# Charge and side-chain fit in a minibinder for a MerR-family regulator

The site considered here, on a MerR-family DNA-binding transcriptional regulator from Paracoccus homiensis, mixes lysine and arginine side chains with exposed proline and tyrosine rings. A binder must cover the nonpolar surface while compensating nearby polar groups for any water it displaces. The candidate is a 93-residue helical minibinder, altered in successive rounds. All structures and effects on binding are computed by structure prediction, not measured.

Target sequence: MFSIGQMSRQSGVKVPTIRYYEQIGLLPAPDRSAGNQRRYDQAALQQLRFIRHARQLGFHLDAIAGLIELQSLPDPSCHDARRIARAQLSEVRGRIARLQALETELDRIAEGCHGDCGPGDCVVLASVADHASCVTAHDAPPDLGDSPRGAP

Starting binder: GLSRRDRRRWRRFLKRQKRALKRARLHTKRDREEYLEAFFATDFDDDFIEAVGFDALSREIIAIILNADNPTKARREALAVIDRFLAEADAQQ

Backbone model:
């Protein structure tokens, strides 16, 4: 049996976040000790580690709830689990494509500078200024560095 | 009652959440869940959480943010809750 502090240390999930997951039903309500302290079993720890790992892979909480629900069924549908994973894979592929486009643009900018530019003639600075004025869709998704390991 | 250090820490948290809420995206269910997860991503230990009444604040904020009809109502009502908890913390001085 684990305290909430032990759960936090062994999962890497902060104590208030564990309480939040309980309040929204992502974790079951824990048993209470005689001193009214939260007590968790190994199954709760494994579920919390599953939630953390799924967040690290970029799954949103609604998708994680779906995966947990499937685990609780006596005959879970692999089709439903595959669908949830494929949606996440599509999101990850989109992020990769956007990062690859950024890599190409930065490579172009960096290769345009030979290190001998004078003041006011820096190709890198000019290229950054010009690109920022031309592309709005290029910067639209905030998810490029958004790690689902949790909010800050 | 709370120590002066714990009351100051609690007030700082509440003011920080007020600023974050004013800037938060709350349009979609995912926006709202991301906001709430960020709200709870703090290094409070269990003793501090119990002492300041964090769970009472949390229940109200979760209910408002997840159930409000639109972002403006969600923001307004959640700010009012945070202000009430700030006023309670100030009254303990």
């Amino acid at each position: 049996m684990f305290s909430i502090g032990q759960m936090s240390r062994q999962s890497g999930v902060k104590v208030p976040t564990i309480r939040y997951y309980e309040q929204i039903g992502l974790l079951p309500a824990p048993d209470r000790s005689a001193g009214n302290q939260r007590r968790y079993d190994q199954a709760a720890l494994q579920q919390l580690r599953f939630i953390r790992h799924a967040r690290q892979l970029g799954f949103h909480l609604d998708a994680i709830a779906g995966l947990i629900e499937l685990q609780s069924l006596p005959d879970p549908s692999c089709h439903d689990a595959r669908r949830i994973a494929r949606a996440q894979l599509s999101e990850v592929r989109g992020r990769i494509a956007r990062l690859q486009a950024l890599e190409t643009e930065l490579d172009r900018i960096a290769e345009g500078c030979h290190g001998d530019c004078g003041p006011g003639d820096c190709v890198v600075l000019a290229s950054v200024a010009d690109h920022a004025s031309c592309v709005t869709a290029h910067d639209a998704p905030p998810d490029l560095g958004d790690s689902p390991r949790g909010a800050p | 009652g709370l120590s002066r250090r714990d009351r100051r820490r609690w007030r700082r948290f509440l003011k920080r959440q007020k600023r974050a809420l004013k800037r938060a995206r709350l349009h979609t269910k995912r926006d709202r869940e991301e906001y709430l997860e960020a709200f709870f991503a703090t290094d409070f230990d269990d003793d501090f959480i119990e002492a300041v009444g964090f769970d009472a604040l949390s229940r109200e904020i979760i209910a408002i943010i997840l159930n409000a009809d639109n972002p403006t109502k969600a923001r307004r009502e959640a700010l009012a809750v945070i202000d009430r908890f700030l006023a309670e913390a100030d009254a303990q001085q």

Residues are numbered along each chain and belong to the binder unless assigned to the target. Each round modifies the running best, initially the starting binder.

## 1. Positions 42, 43 and 62

The first round changes Thr42 to Tyr, Asp43 to Glu and Ile62 to Phe. The loop residues Thr42 and Asp43 meet target Pro16 and Lys14, respectively, while Ile62 in helix 4 rests against target Tyr20 and Gln23.

In the prediction, the combination appears strongly detrimental to binding and is discarded. Phe62 additionally reaches target Ile24, but Tyr42 only grazes the surface and Glu43 touches target Lys14 without the former salt bridge. The larger loop residues may fit poorly.

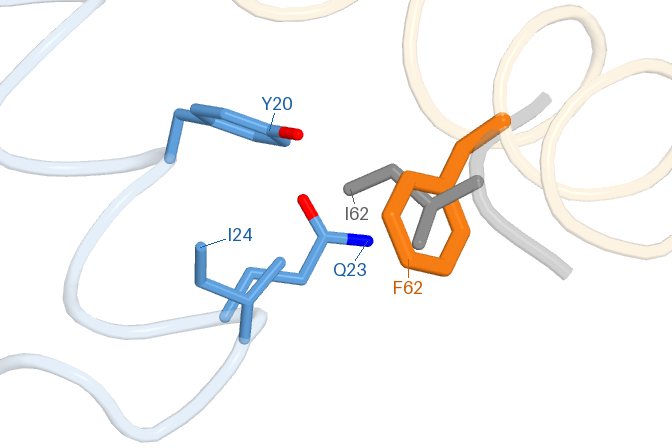
Ile62 to Phe beside target Tyr20, Gln23 and Ile24, with the old side chain gray, the new one orange and target residues blue. In every panel, a dashed line is a polar contact in that particular model; some don't hold up in repeat predictions, and the text doesn't count them.

## 2. Positions 37, 43 and 55

This round changes Glu37 to Leu, Asp43 to His and Asp55 to Asn. The original acids form salt bridges with target Arg55, Lys14 and Arg19, respectively, and Glu37 also hydrogen-bonds to target Tyr21.

The variant shows much poorer predicted binding and is set aside. It cannot be placed reliably on the target. Removing so much negative charge opposite a basic surface is a plausible cause, though no individual substitution can be blamed.

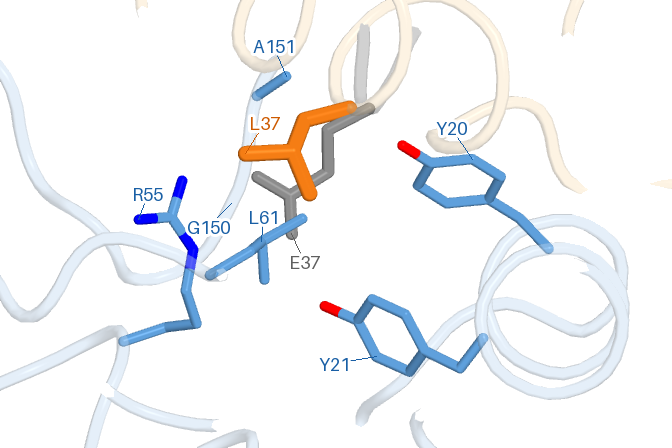
Glu37 to Leu, superimposed on the earlier pose, near target Tyr20, Tyr21 and Arg55.

## 3. Positions 36, 37 and 42

The substitutions are Leu36 to Phe, Glu37 to Leu and Thr42 to Val. In helix 2, Leu36 lies against target Tyr20 and Glu37 engages target Tyr21 and Arg55; Thr42 covers target Pro16.

For this variant, modelled binding probably improves, and it becomes the running best. Phe36 and Leu37 both contact target Tyr20, Leu37 also lies along target Arg55, and Val42 stays on the proline. Glu33 gains hydrogen bonds to target His60 and the backbone of target Leu61. Better nonpolar coverage may outweigh the lost salt bridge, and Leu37 alone seems unlikely to explain round 2.

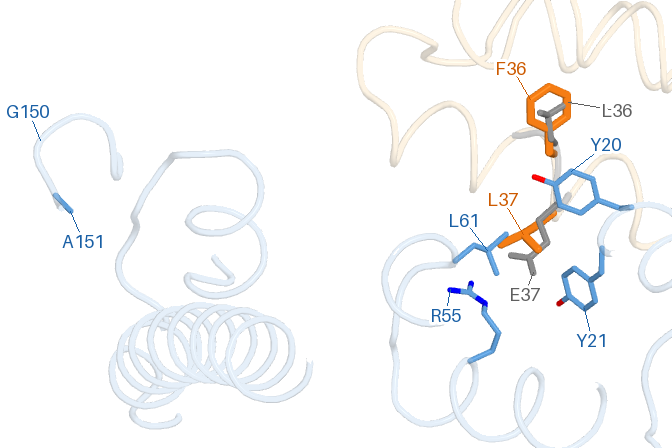
Glu37 to Leu and Leu36 to Phe beside target Tyr20, Tyr21, Arg55 and Leu61.

## 4. Positions 34, 40 and 58

Next come Glu34 to Lys, Phe40 to Ile and Ser58 to Asn. Glu34 has no stable partner here, Phe40 spans target Pro16 and Tyr20 while its backbone hydrogen-bonds to target Thr17, and Ser58 hydrogen-bonds to target Gln23.

These substitutions appear detrimental to predicted binding and are not retained. Lys34 pairs with target Asp146, but Asn58 loses its partner, and Ile40 contacts target Thr17 and Tyr20 without the backbone bond. Both Ile40 and Val42 leave target Pro16, suggesting that the new ion pair cannot repay these losses.

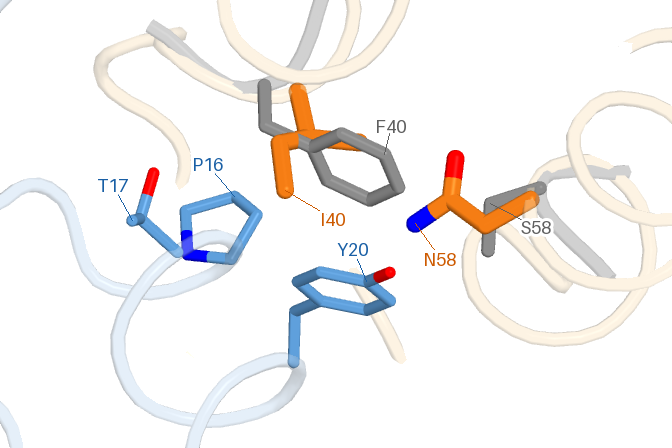
Phe40 to Ile and Ser58 to Asn, with the old binder superimposed on the new pose, and target Pro16, Thr17 and Tyr20.

## 5. Positions 30, 42 and 49

This round changes Arg30 to Gln, Val42 to Glu and Ile49 to Phe. Arg30 hydrogen-bonds to target His60 and pairs with target Glu91. Val42 and Ile49, the latter in helix 3, flank target Pro16, with Ile49 also touching target Val15 and Arg19.

The variant shows far poorer computed binding and is dropped. Gln30 merely rests on the histidine, Glu42 scarcely reaches the proline, and Phe49 loses the valine. Phe40 also loses its backbone bond, so the damage may be spread across the interface.

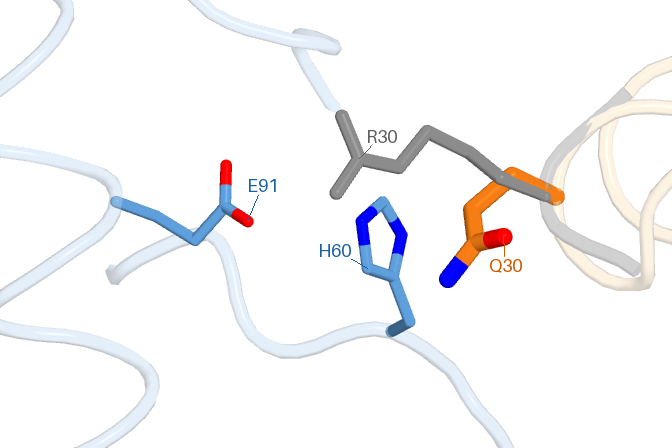
Arg30 to Gln beside target His60 and Glu91.

## 6. Positions 41, 42 and 59

The substitutions are Ala41 to Leu, Val42 to Ile and Arg59 to Trp. Ala41 only brushes target Lys14 and Thr17, Val42 sits on target Pro16, and Arg59 makes slight contact with target Gln23.

For this variant, predicted binding probably deteriorates sharply, leaving the running best in place. No dependable pose emerges. Every replacement adds nonpolar bulk, so crowding is possible, but there are no contacts to confirm it.

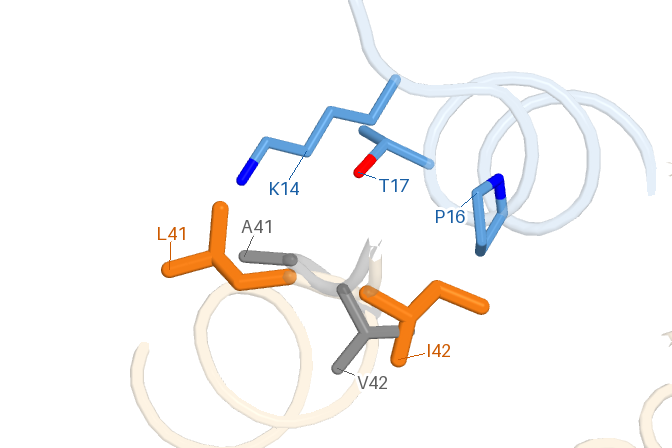
Val42 to Ile and Ala41 to Leu, superimposed on the earlier pose, near target Lys14, Pro16 and Thr17.

## 7. Positions 41, 49 and 50

Here the changes are Ala41 to Asp, Ile49 to Leu and Glu50 to Asp. Ala41 lies at the fringe of target Lys14, Ile49 contacts target Val15, Pro16 and Arg19, and Glu50 pairs with that arginine.

The combination appears beneficial to predicted binding and becomes the running best. Asp41 forms a salt bridge with target Lys14, Leu49 keeps the proline and arginine contacts, and Asp50 preserves the ion pair. Asp46 gains a backbone hydrogen bond with target Arg19, and Asp55 a hydrogen bond to target Gln23. Better charge matching is a likely reason, although the contributions cannot be separated.

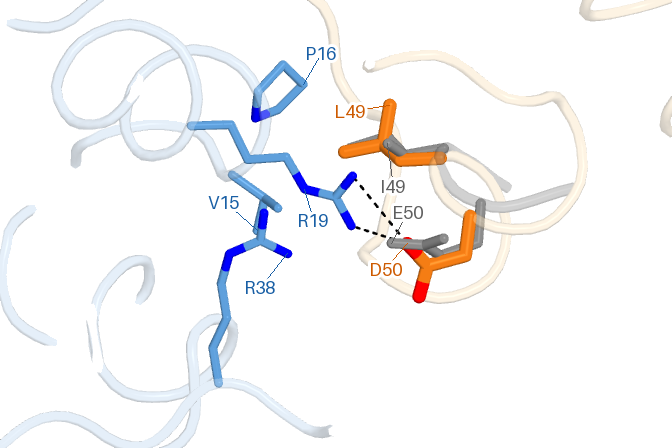
Ile49 to Leu and Glu50 to Asp beside target Val15, Pro16, Arg19 and Arg38.

## 8. Positions 36, 61 and 78

This round changes Phe36 to Leu, Ile61 to Met and Ala78 to Gly. Only Phe36, against target Tyr20, makes persistent contact.

The variant shows essentially unchanged predicted binding, so the running best stands. Leu36 still covers the tyrosine, while Met61 and Gly78 stay off the target. Hydrogen bonds to target His60 pass from Arg30 and Glu33 to Glu34. Position 36 apparently does not require an aromatic ring.

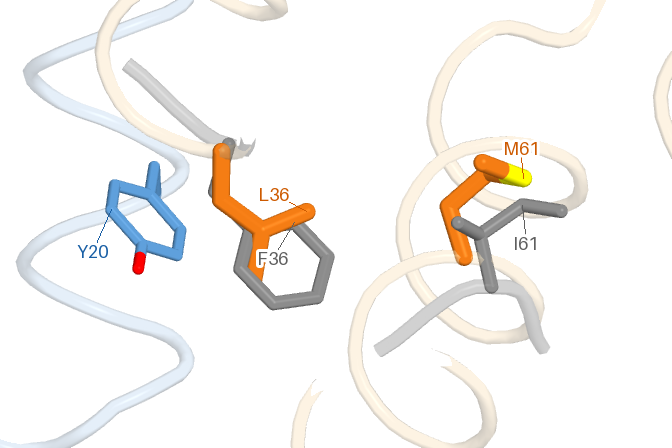
Phe36 to Leu and Ile61 to Met, shown with target Tyr20.

## 9. Positions 42, 50 and 58

The substitutions are Val42 to Ile, Asp50 to Tyr and Ser58 to Phe. The existing residues engage target Pro16 by packing, target Arg19 by a salt bridge and target Gln23 by a hydrogen bond, respectively.

For this variant, modelled binding probably deteriorates greatly, and the changes are discarded. Phe58 lies against target Tyr20 and Gln23, but Tyr50 finds no lasting partner, Ile42 only skims the surface, and Glu33 loses its hydrogen bonds. Added aromatic contact seems a poor exchange for these polar interactions.

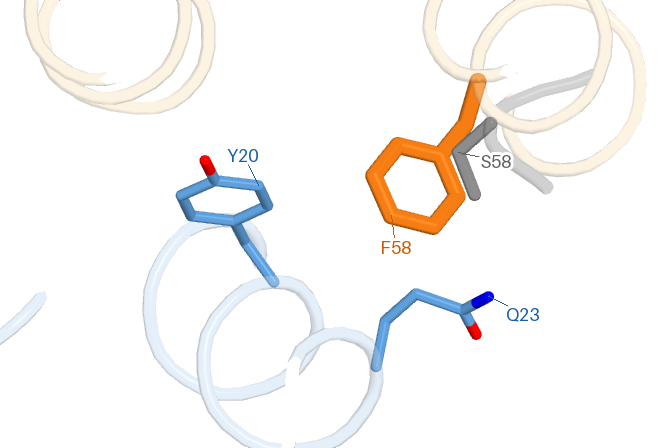
Ser58 to Phe beside target Tyr20 and Gln23.

## 10. Positions 41, 43 and 50

Next come Asp41 to Leu, Asp43 to Thr and Asp50 to Trp. Asp41 pairs with target Lys14, which Asp43 now only brushes, and Asp50 pairs with target Arg19.

The substitutions appear highly detrimental to predicted binding and are not kept. The model settles on no trustworthy placement. As in round 2, stripping acids from opposite the basic patch is a reasonable explanation.

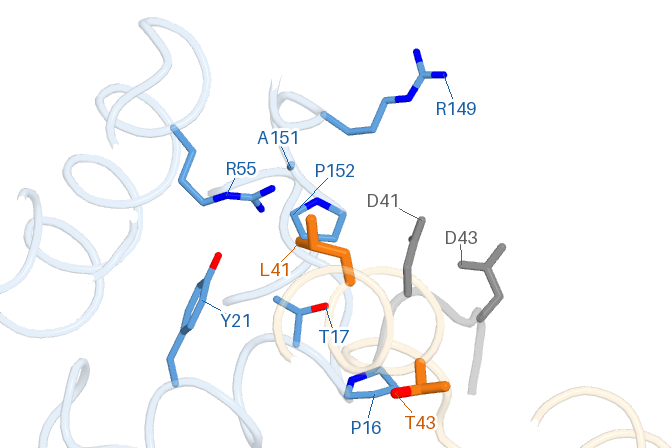
Asp41 to Leu and Asp43 to Thr, superimposed on the earlier pose, near target Pro16, Thr17 and Tyr21.

## 11. Positions 33, 50 and 55

This round changes Glu33 to Trp, Asp50 to Glu and Asp55 to Ser. Glu33 hydrogen-bonds to target His60 and the backbone of target Leu61. Both aspartates pair with target Arg19, and Asp55 also engages target Arg38 and Gln23.

The variant shows much poorer computed binding and is abandoned. Its position on the target is unresolved. Because earlier designs accommodate Glu50, suspicion falls mainly on the carboxylates lost at positions 33 and 55.

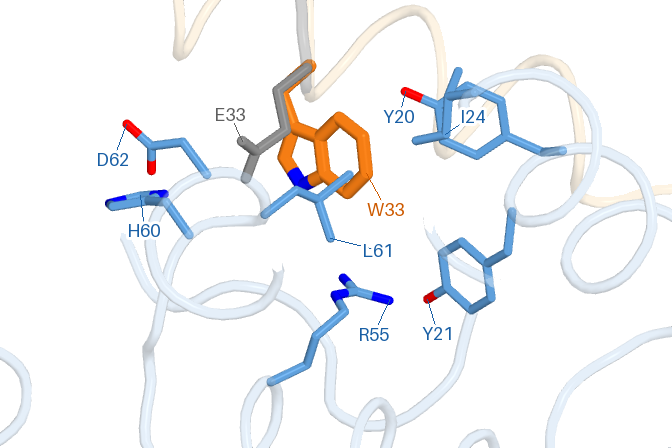
Glu33 to Trp, superimposed on the earlier pose, near target Arg55, His60, Leu61 and Asp62.

## 12. Positions 33, 37 and 49

The substitutions are Glu33 to Asp, Leu37 to Ala and Leu49 to Pro. Glu33 holds target His60 and Leu61, Leu37 contacts target Tyr20 and Arg55, and Leu49 covers target Pro16 and Arg19.

For this variant, predicted binding probably deteriorates severely, and the running best remains. The binder shifts: Asp33 touches target Leu61 without hydrogen bonding, Ala37 hardly reaches the target, and Pro49 retains only target Arg19. Proline may distort helix 3, which would explain why nearby Asp46 loses its bonds to that arginine.

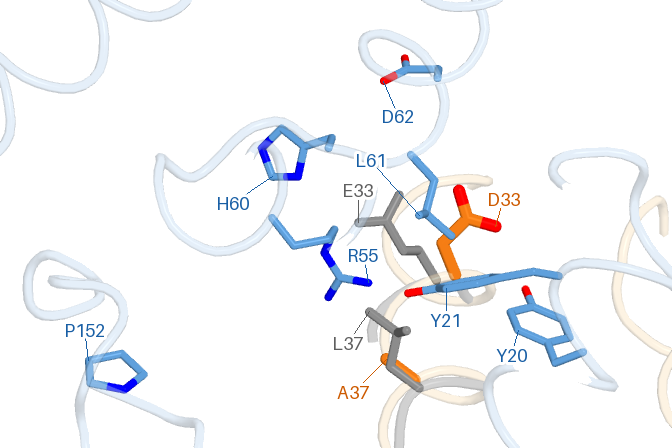
Glu33 to Asp and Leu37 to Ala beside target Tyr20, Arg55, His60 and Leu61.

## 13. Positions 33, 37 and 49

The same positions receive Glu33 to Gln, Leu37 to Ile and Leu49 to Ala. Again, the glutamate supplies hydrogen bonds around target His60, and the leucines cover target Tyr20 and Pro16.

The combination appears detrimental to modelled binding and is dropped. Gln33 and Ala49 make only glancing contacts, and Ile37 meets target Leu61 instead of the tyrosine. The smaller penalty than in round 12 may reflect the absence of a helix-breaking proline.

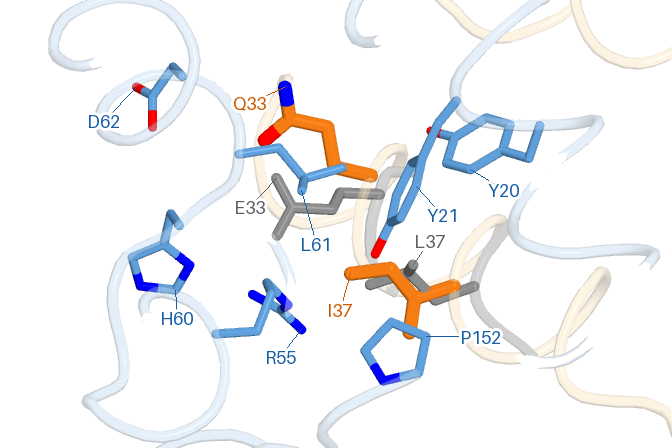
Leu37 to Ile and Glu33 to Gln beside target Tyr20, Arg55, His60 and Leu61.

## 14. Positions 33, 34 and 44

Here the changes are Glu33 to Arg, Glu34 to Gln and Phe44 to Asp. Glu33 engages target His60 and Leu61, Glu34 sits near the like-charged target Asp146, and the loop residue Phe44 grazes target Val15 and Pro16.

The variant shows far poorer predicted binding and is not retained. In an altered pose, Asp44 pairs with target Arg19, but Gln34 has no partner and Arg30 loses target His60 and Glu91. Arg33 lies close to target Arg55, where repulsion may help displace helix 2.

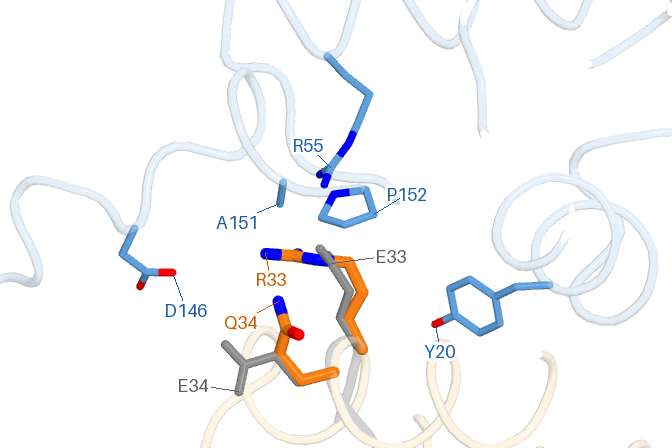
Glu33 to Arg and Glu34 to Gln, with the old binder superimposed on the new pose, near target Tyr20, Arg55 and Asp146.

## 15. Positions 30, 36 and 55

This round changes Arg30 to Met, Phe36 to Tyr and Asp55 to Asn. Arg30 links target His60 and Glu91, Phe36 rests on target Tyr20, and Asp55 engages target Arg19, Arg38 and Gln23.

For this variant, computed binding probably deteriorates greatly, and it is set aside. Tyr36 stays on the tyrosine, but Met30 only lies against the histidine, and Asn55 keeps just a hydrogen bond to target Arg19. Ser58 and Ile62 both release target Gln23. Neutralizing positions 30 and 55 probably weakens both ends of the interface.

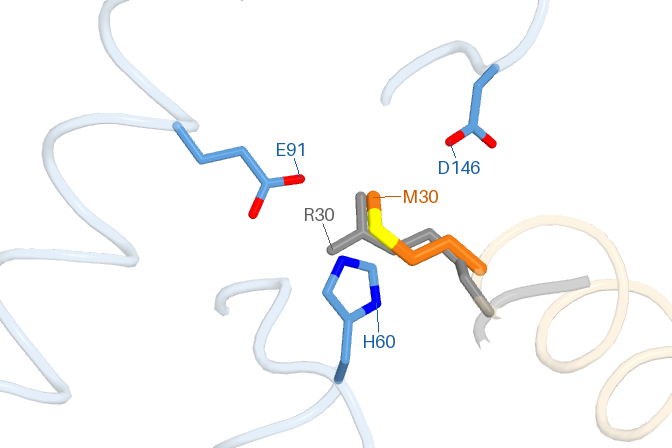
Arg30 to Met beside target His60, Glu91 and Asp146.

## 16. Positions 40, 43 and 44

The substitutions are Phe40 to Val, Asp43 to Asn and Phe44 to Gln. Phe40 spans target Pro16 and Tyr20, while Asp43 lightly touches target Lys14 and Phe44 skims target Val15 and Pro16.

Together they appear strongly detrimental to predicted binding and are discarded. Yet Val40 retains its partners and the backbone bond to target Thr17, Asn43 rests on the lysine, and Gln44 remains peripheral. The contacts do not explain the decline, although reduced aromatic bulk or negative charge could contribute.

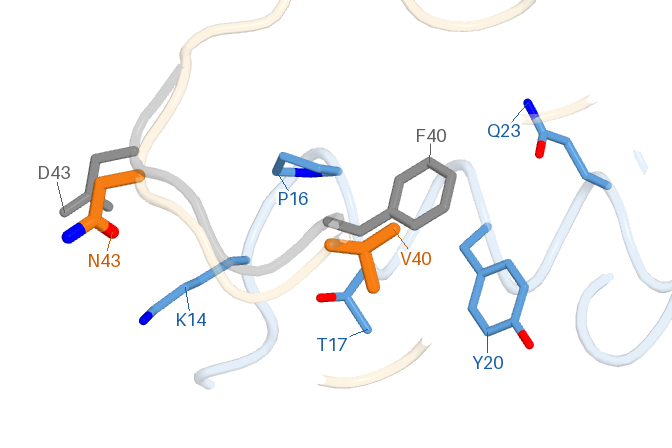
Phe40 to Val and Asp43 to Asn beside target Lys14, Pro16, Thr17 and Tyr20.

## 17. Positions 41, 42 and 55

This round changes Asp41 to Arg, Val42 to Glu and Asp55 to Glu. Asp41 pairs with target Lys14, Val42 covers target Pro16, and Asp55 connects target Arg19, Arg38 and Gln23.

The variant shows poorer predicted binding and is not adopted. Arg41 and Glu42 make only marginal contact, and Glu55 keeps target Arg19 alone, suggesting that length matters there as well as charge. Asp43 takes over the salt bridge to target Lys14, perhaps limiting the loss.

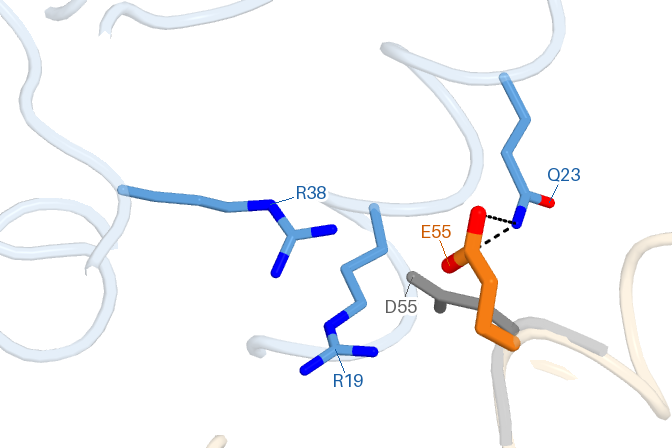
Asp55 to Glu beside target Arg19, Gln23 and Arg38.

## The final design and the preferences of the site

The best design overall comes from round 7, combining Leu36 to Phe, Glu37 to Leu and Thr42 to Val with Ala41 to Asp, Ile49 to Leu and Glu50 to Asp. Its interface is modelled with confidence, and it is predicted to bind better than the starting binder.

Final binder: GLSRRDRRRWRRFLKRQKRALKRARLHTKRDREEYFLAFFDVDFDDDFLDAVGFDALSREIIAIILNADNPTKARREALAVIDRFLAEADAQQ

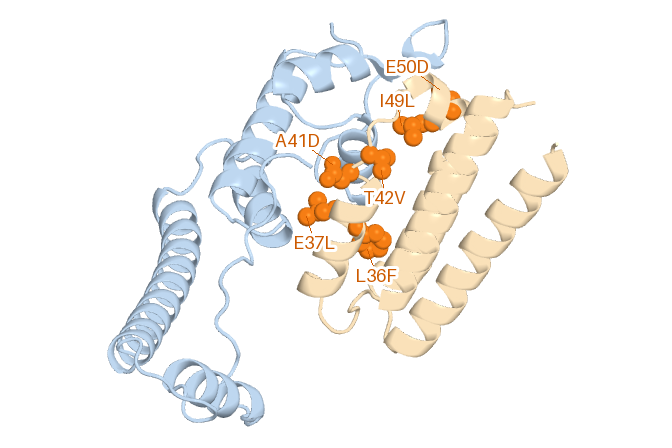
The final complex, with the target pale blue, the binder pale orange and side chains that differ from the start as orange spheres.

Because substitutions come in groups, preferences at individual positions are inferences. The predictions favor a nonpolar center over target Pro16 and Tyr20: Phe or Leu at position 36, Leu37, Phe40, a compact Val42 and a branched aliphatic residue at position 49, supported by Phe54 and Ile62. Around it they favor acids, with Asp41 facing target Lys14 and Asp46, Asp50 and Asp55 gathered at target Arg19 and Arg38. Ser58 supplies a hydrogen bond to target Gln23, while Arg30 and Glu33 secure the region of target His60, Leu61 and Glu91.

The predictions disfavor stripping acids from opposite the basic patch, replacing Arg30, Glu33 or Asp55, shrinking Phe40, enlarging position 42, and placing alanine or proline at position 49. Extra bulk and new ion pairs are not expected to help when they come at the cost of these established contacts.